The starting design was a nanobody against the bacterial cell division protein SepF. Its CDR1 and CDR2 loops lay against a target helix and the neighbouring strand, while CDR3 reached an acidic loop and the C-terminal tail. All structures and effects on binding described here were computed, not measured.

Target sequence: MFGIQMRKKIIELKNTLFGRRKEENEPEEFIEIPPRKEEKTAKILLKYFVMTDFADVKPIVDSLREGYTIALVKIKPLRDKDITELKRAIEKIKKTVSAIGGDVVGIEEDYIIATPGFVGVYRGESEM

Starting nanobody: EVQLVESGGGLVQPGGSLRLSCAASGFTHILVSQIHWVRRAPGKGEELVARIHALLGETYYADSVKGRFTISADISKNTAYLQMNSLRVEDTAVYYCARVKVKPIGGGLIDFVDHWGQGTLVTVSS

Backbone model:
Amino acid sequence: MFGIQMRKKIIELKNTLFGRRKEENEPEEFIEIPPRKEEKTAKILLKYFVMTDFADVKPIVDSLREGYTIALVKIKPLRDKDITELKRAIEKIKKTVSAIGGDVVGIEEDYIIATPGFVGVYRGESEM
Amino acid sequence: EVQLVESGGGLVQPGGSLRLSCAASGFTHILVSQIHWVRRAPGKGEELVARIHALLGETYYADSVKGRFTISADISKNTAYLQMNSLRVEDTAVYYCARVKVKPIGGGLIDFVDHWGQGTLVTVSS
């Protein structure tokens, strides 16, 4: 089995995958064509944001309002710089998330996740 | 290093009021954590009384204290408060504040108590 896998690696399974052969090339140019996949359905995006200033809230809110973005937001820079501005920024995010029926969860005091209404954040059992 | 110091306990008559404080020190602000108030009455186990996540504006209260107790946070003082109104004899307990973090474990987000205060005694005497 393993030996056959090595031989197929030499022959063509990898080449079929990316449409390139690494025959004589000096540096490896193993791949340059991204996988092509037709996308006929709406795409859910995971976007990573860093909040350094209050103004950074706008692209986050705009992305959330589109309704198909999961936002992972690093809050540490703004938290360490001006915690009052952080609170105001999060209030805007919470308001936006509430309007789209989503959820906001904090993680390890450094991040928040904001989701659309059809995305849940899995949590362990919590006691009320 | 984070430390939590409770204060504001004391002796009060039924129907009275007290405000407990949980002052945090260190580099981490209580705004970005959950703060829990937990009480232990004589001969009883621990009861979660209230919690707040100040950054997210989320609160919880035990049924036994709803409408009488209010949890809040003051960002500028890095301090959480428990306002206790309409106190009853059964509210007599040692009250602890706890800082709780949300950590990813095994694919879930799990609450972990990071620090406990030393407690403050509340006595409601009829």
């Amino acid at each position: 089995m393993f030996g056959i896998q090595m031989r197929k690696k030499i022959i063509e399974l990898k080449n079929t995958l990316f449409g390139r052969r690494k025959e004589e090339n000096e540096p490896e140019e193993f791949i340059e064509i991204p996988p092509r996949k037709e996308e006929k359905t709406a795409k859910i995006l995971l976007k990573y944001f860093v909040m350094t200033d209050f103004a950074d809230v706008k692209p986050i809110v705009d992305s959330l309002r589109e309704g198909y973005t999961i936002a992972l937001v690093k809050i540490k820079p703004l938290r360490d710089k001006d915690i009052t501005e952080l609170k105001r920024a999060i209030e805007k995010i919470k308001k936006t998330v509430s309007a789209i029926g989503g959820d906001v969860v904090g993680i390890e005091e450094d991040y928040i996740i904001a989701t659309p209404g059809f995305v849940g954040v899995y949590r362990g059992e919590s006691e009320m | 290093e984070v430390q939590l110091v409770e204060s504001g306990g004391g002796l009060v008559q039924p129907g009275g009021s007290l405000r407990l404080s949980c002052a945090a020190s260190g580099f981490t602000h209580i705004l970005v954590s959950q703060i829990h108030w937990v009480r232990r009455a004589p001969g009883k186990g621990e009861e979660l009384v209230a919690r707040i996540h100040a950054l997210l504006g989320e609160t919880y209260y035990a049924d036994s204290v709803k409408g009488r107790f209010t949890i809040s946070a003051d960002i500028s003082k890095n301090t959480a408060y428990l306002q206790m109104n309409s106190l009853r004899v059964e509210d007599t307990a040692v009250y602890y504040c706890a800082r709780v973090k949300v950590k990813p474990i095994g694919g879930g987000l799990i609450d972990f108590v990071d620090h406990w205060g030393q407690g403050t005694l509340v006595t409601v005497s009829s």

Numbering is sequential along each chain, with no antibody scheme. Binder His29, Leu31 and Leu55 covered the helix around target Ile83, Leu86 and Ile90. Binder Glu58 formed a salt bridge with target Lys94, as did binder Arg99 with target Glu109.

## Variant 1

Thr28→Tyr + Lys103→Asn + Pro104→Tyr changed a CDR1 residue that grazed target Glu109 and two CDR3 residues resting on target Glu108. The model suggested that this left affinity lower than before, so the starting design remained the current lead. No reliable pose emerged. Losing a positive charge beside the acidic loop, or proline's rigidity, may have contributed.

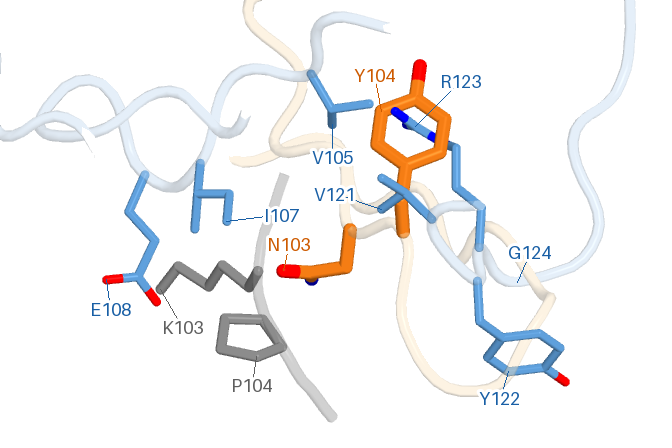
Pro104→Tyr + Lys103→Asn laid onto the earlier pose near target Ile107 and Glu108, with old side chains gray, new ones orange and target residues blue. Each close-up shows one of several predicted models, with close polar atoms joined by dashes; the text counts only contacts that most of the models share.

## Variant 2

Val32→Glu + Leu55→Thr replaced a valine lying against target Arg79 and Glu109 and a leucine covering target Leu86 and Ile90. Relative to the current lead, the predicted interaction was far weaker. The binder could not be placed with confidence. Repulsion from target Glu109 and lost hydrophobic cover were both plausible causes.

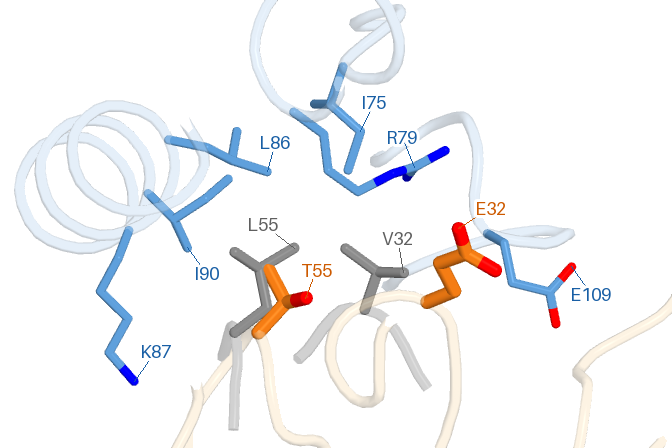
Val32→Glu + Leu55→Thr with target Arg79, Leu86, Ile90 and Glu109.

## Variant 3

Leu109→His altered a CDR3 residue that touched target Ile107 and paired its backbone with target Gly124. According to the model, the mutation likely diminished binding. The pose was uncertain, but polar histidine probably suited the target's isoleucine less well than leucine did.

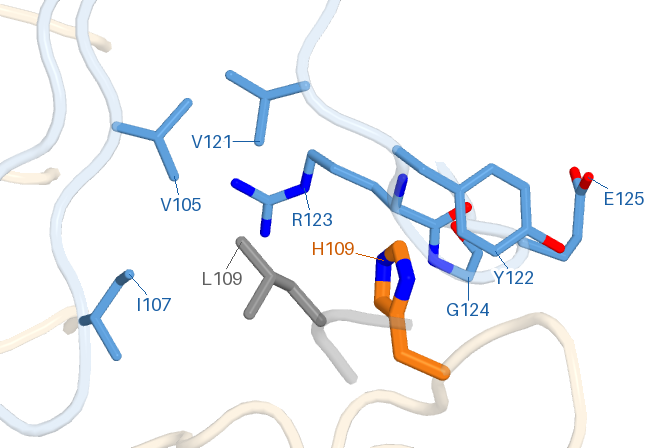
Leu109→His laid onto the earlier pose near target Ile107 and Gly124.

## Variant 4

His29→Ile changed a CDR1 contact with target Ile83. With it in place, the binder was predicted to underperform the current lead by a wide margin. There was no dependable pose to explain why, though greater hydrophobicity was apparently no substitute for histidine.

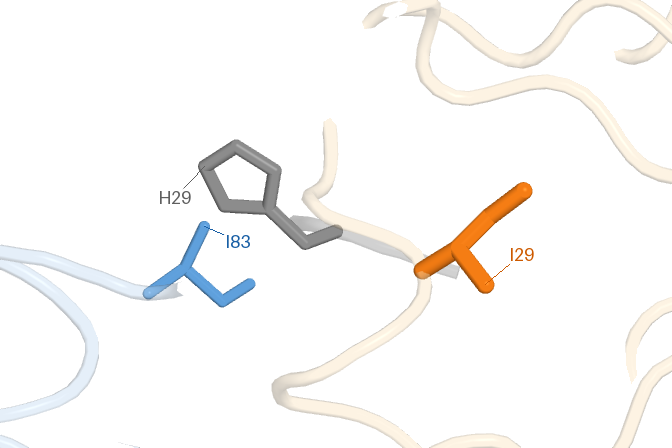
His29→Ile laid onto the earlier pose beside target Ile83.

## Variant 5

Ser33→Val replaced a CDR1 serine that hydrogen-bonded to target Glu109. The computed result for binding was a gain, and this variant became the current lead.

Valine packed against the same glutamate, which gained a salt bridge with binder Lys101 but also lay near the like-charged binder Asp114. Binder Leu31 lost contact with target Lys87. The new packing and charge pairing may have outweighed the lost hydrogen bond.

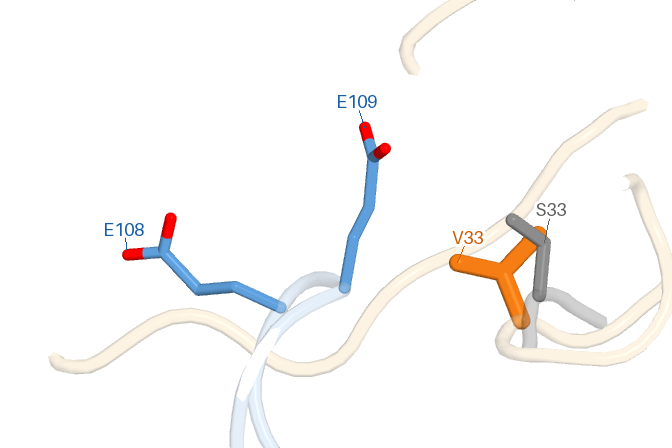
Ser33→Val with target Glu108 and Glu109.

## Variant 6

Leu55→Val + Leu109→Thr shortened two leucines, the first on target Leu86 and Ile90, the second on target Ile107. The model put affinity far lower than before. It offered no trustworthy pose, but shorter, beta-branched side chains may have failed to reach these hydrophobic patches.

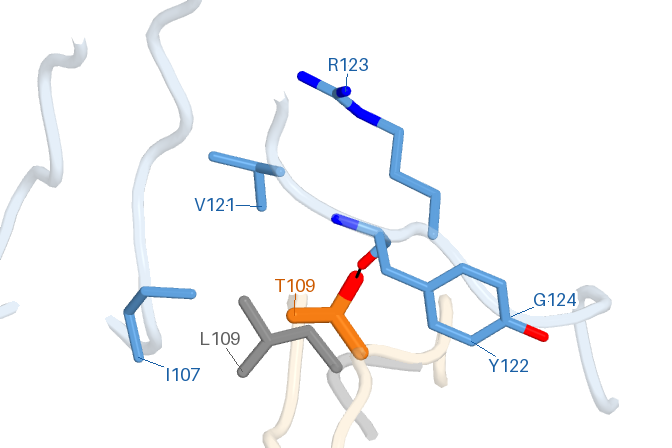
Leu109→Thr with target Ile107, Tyr122 and Gly124.

## Variant 7

Val32→Arg + Val102→Phe enlarged the valine beside target Arg79 and Glu109 and a CDR3 valine whose backbone paired with target Glu108. Compared with the current lead, the modelled interaction became much weaker. The binder's placement was unresolved. Arginine may have crowded or repelled target Arg79, although the phenylalanine's effect could not be separated.

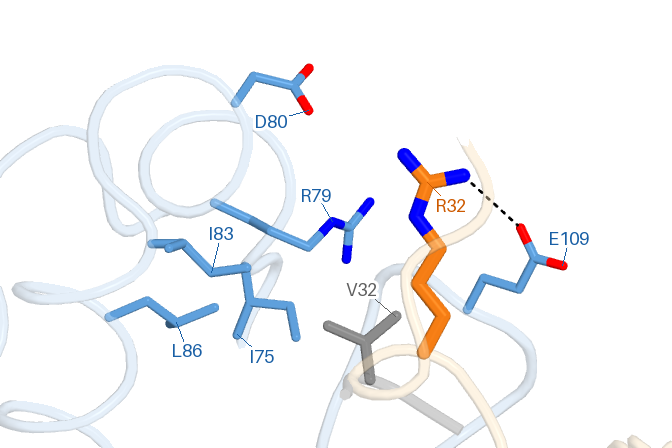
Val32→Arg with target Ile75, Arg79 and Glu109.

## Variant 8

Gly57→Asp + Val102→Tyr changed a CDR2 glycine with no steady contact and the valine paired with target Glu108. From what the model said, the combination likely enhanced binding, and both mutations were carried forward.

Asp57 formed a salt bridge with target Lys87, despite the nearby negative charge of target Glu91. Tyr102 kept the backbone bond and added packing on target Val105 and Arg123. Binder Thr28 engaged target Arg79 and Glu109, while binder Ile110 left target Gly124. Either mutation could have supplied the gain.

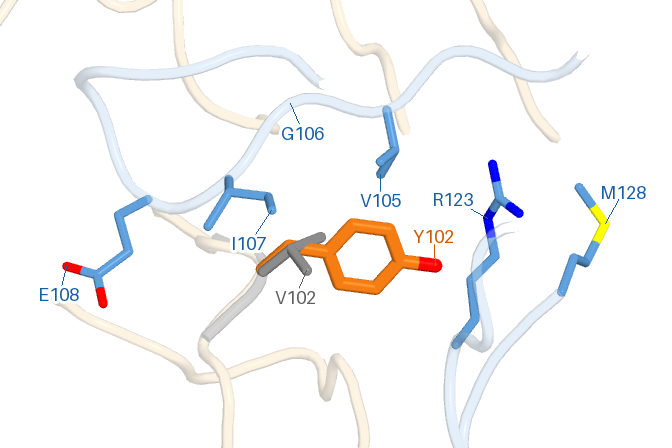
Val102→Tyr with target Val105, Glu108 and Arg123.

## Variant 9

Val32→Thr + Tyr102→Leu replaced the valine among target Ile75, Arg79 and Glu109 and the tyrosine on target Val105 and Arg123. With both in place, the binder roughly matched the current lead in predicted binding, and neither was adopted.

Thr32 kept valine's packing and hydrogen-bonded to target Arg79 and the backbone of target Glu109. Leu102 retained only the backbone bond, and binder Thr28 lost its contacts. Gains and losses may have cancelled.

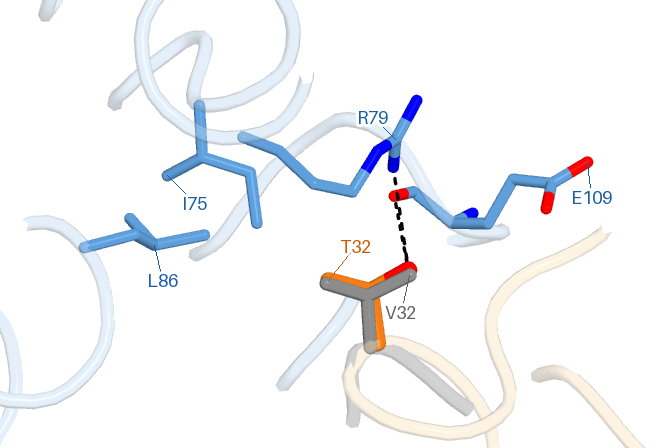
Val32→Thr with target Ile75, Arg79 and Glu109.

## Variant 10

Leu56→Asp changed a CDR2 residue that lay on target Val104 and Val105 and made a backbone hydrogen bond to target Lys94. The computed result was a large loss of binding relative to the current lead.

The pose shifted. Asp56 still touched target Val104 but sat near target Asp103, and binder Thr28 and Val32 came off target Arg79. A carboxylate was probably ill suited to a hydrophobic patch bordered by another acid.

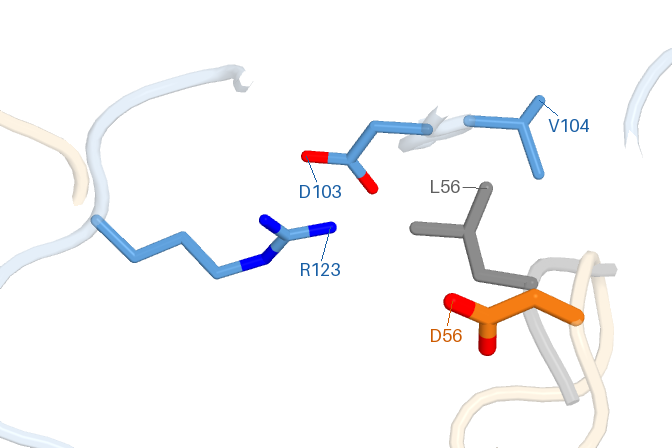
Leu56→Asp near target Asp103 and Val104, with the old binder laid onto the new pose.

## Variant 11

Asp57→Gln neutralised the residue bridged to target Lys87 and close to target Glu91. The model suggested that affinity ended up much lower than before.

Gln57 hydrogen-bonded to target Glu91, but the salt bridge was gone, as were backbone bonds from binder Ala54 to target Lys87 and binder Leu56 to target Lys94. The charge pair seemed to help seat CDR2 against the helix.

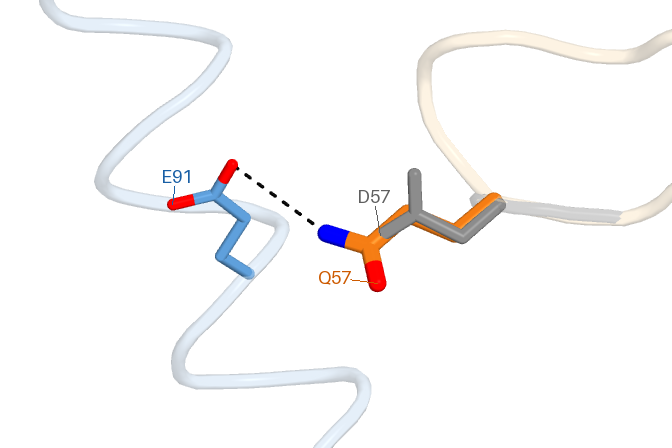
Asp57→Gln beside target Glu91, with the old binder laid onto the new pose.

## Variant 12

Tyr102→Trp enlarged the ring resting on target Val105 and Arg123. Relative to the current lead, it made the predicted interaction weaker. Tryptophan kept that packing but lost the backbone bond to target Glu108, suggesting that its bulk pulled the main chain out of position.

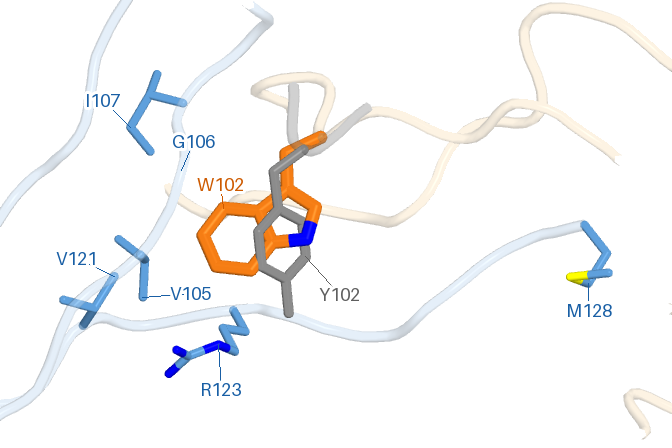
Tyr102→Trp with target Val105, Ile107 and Arg123.

## Variant 13

Lys101→Leu + Tyr102→Leu + Ile110→Arg all fell in CDR3. The lysine had touched target Glu108 and formed a salt bridge with target Glu109, the tyrosine lay on target Val105 and Arg123, and the isoleucine only brushed that arginine. By the model's account, the set likely enhanced binding, and it became the current lead.

Leu101 packed against both glutamates without a salt bridge. Leu102 kept the backbone pairing and the contact with target Arg123, while Arg110 lay on target Gly124 and hydrogen-bonded to the backbone of target Glu125. This added hold on the tail may have helped, but no mutation was tested alone.

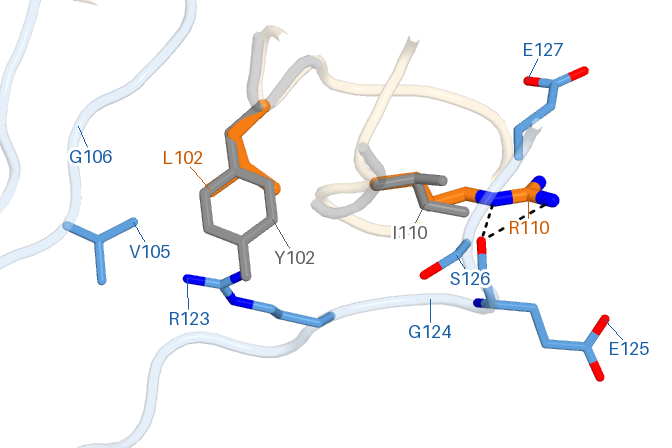
Tyr102→Leu + Ile110→Arg with target Arg123, Gly124 and Glu125.

## Variant 14

Thr28→Tyr + Leu102→His replaced a threonine that touched target Arg79 and hydrogen-bonded to target Glu109, and the leucine on target Arg123. With these in place, the binder was predicted to underperform the current lead.

Tyr28 kept only packing on target Glu109, which binder Leu101 no longer touched. His102 preserved the backbone pairing and added a bond to the backbone of target Gly106. The looser hold around the glutamate may have outweighed that addition.

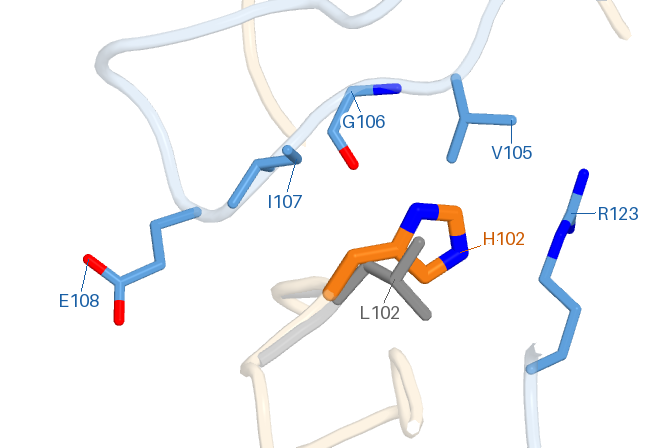
Leu102→His with target Gly106, Glu108 and Arg123.

## Variant 15

Leu56→Tyr put an aromatic ring where leucine met target Lys94, Val104 and Val105. Computed binding showed a large loss against the current lead.

Tyr56 gained hydrogen bonds to the backbone of target Val104 and Gly106. However, binder Ala54 lost its bond to target Lys87, and binder Leu55 came off target Leu86. Accommodating the ring probably disturbed CDR2's fit on the helix.

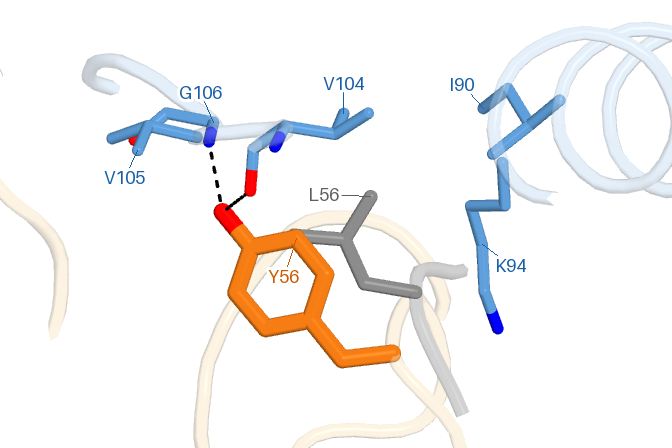
Leu56→Tyr with target Lys94, Val104, Val105 and Gly106.

## Variant 16

His29→Met + Leu55→Gln + Asp111→His changed the histidine on target Ile83, the leucine on target Leu86 and Ile90, and a CDR3 aspartate that scarcely reached target Arg123. The model suggested far lower affinity than before. No convincing pose was found. Polar glutamine on the hydrophobic helix face was one possible cause, and the loss of His29 another.

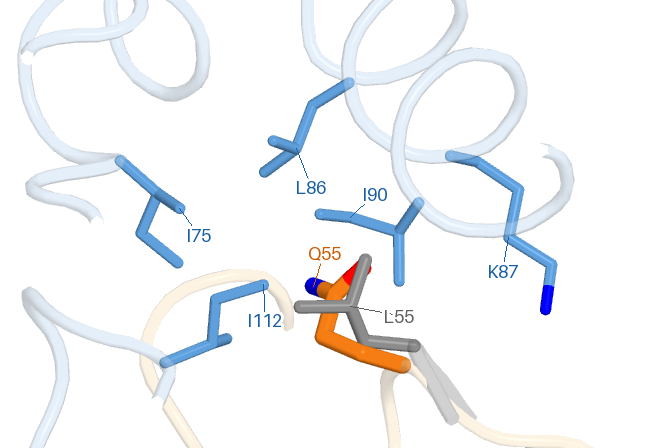
Leu55→Gln laid onto the earlier pose near target Leu86, Lys87 and Ile90.

## Variant 17

Asp57→Tyr + Val113→Phe replaced the salt-bridge partner of target Lys87 and a CDR3 valine with no lasting contact. Against the current lead, the interaction was predicted to be weaker.

Tyr57 packed on target Lys87 and Glu91, while Phe113 paired its backbone with target Glu127 and touched target Met128. These additions apparently did not offset losing the salt bridge and the backbone bond from binder Leu55 to target Lys87.

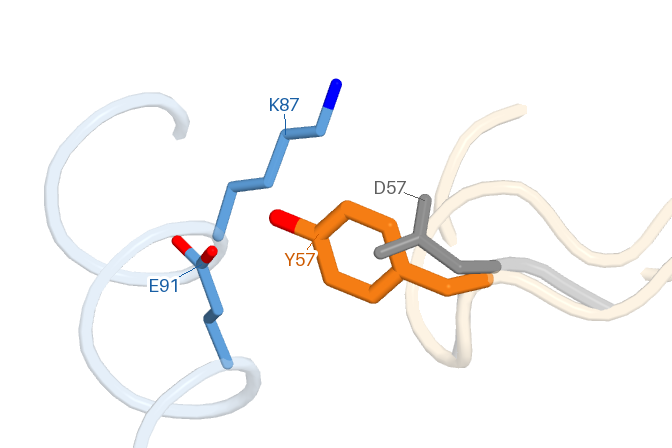
Asp57→Tyr with target Lys87 and Glu91.

## The best design and what the target favors

Variant 13 ranked best overall, with a confidently modelled interface and predicted binding far better than the start. It carried Ser33→Val + Gly57→Asp + Lys101→Leu + Val102→Leu + Ile110→Arg.

Final sequence: EVQLVESGGGLVQPGGSLRLSCAASGFTHILVVQIHWVRRAPGKGEELVARIHALLDETYYADSVKGRFTISADISKNTAYLQMNSLRVEDTAVYYCARVLLKPIGGGLRDFVDHWGQGTLVTVSS

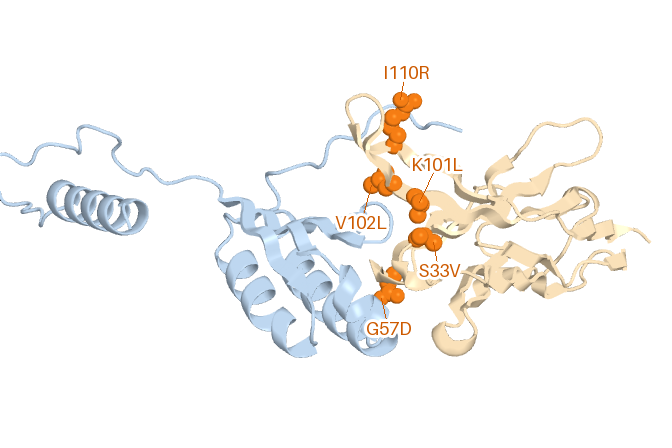
The final complex, with the target pale blue, the binder pale orange and side chains that differ from the start as orange spheres.

Along the helix and strand, the predictions favored binder His29 on target Ile83, Leu55 on target Leu86 and Ile90, and Leu56 on target Val104 and Val105. An acid at binder position 57 suited target Lys87. Binder Glu58 and Arg99 kept their salt bridges but were never varied.

At the target's Glu108–Glu109 loop, the favored binders had compact side chains: threonine at 28, valine or possibly threonine at 32, and valine at 33. Leucine fitted at 101, and leucine or tyrosine at 102 preserved the backbone pairing. Binder Leu109 covered target Ile107 and, with Arg110, held the tail's backbone.

The predictions argued against aspartate or tyrosine at binder position 56, a neutral replacement for Asp57, isoleucine at 29, tryptophan at 102 and polar residues at 109. Charge at 32 and smaller or polar residues at 55 also fared poorly, though these were only tested alongside other mutations. New contacts were not expected to repay a poorer fit of CDR2 against the helix.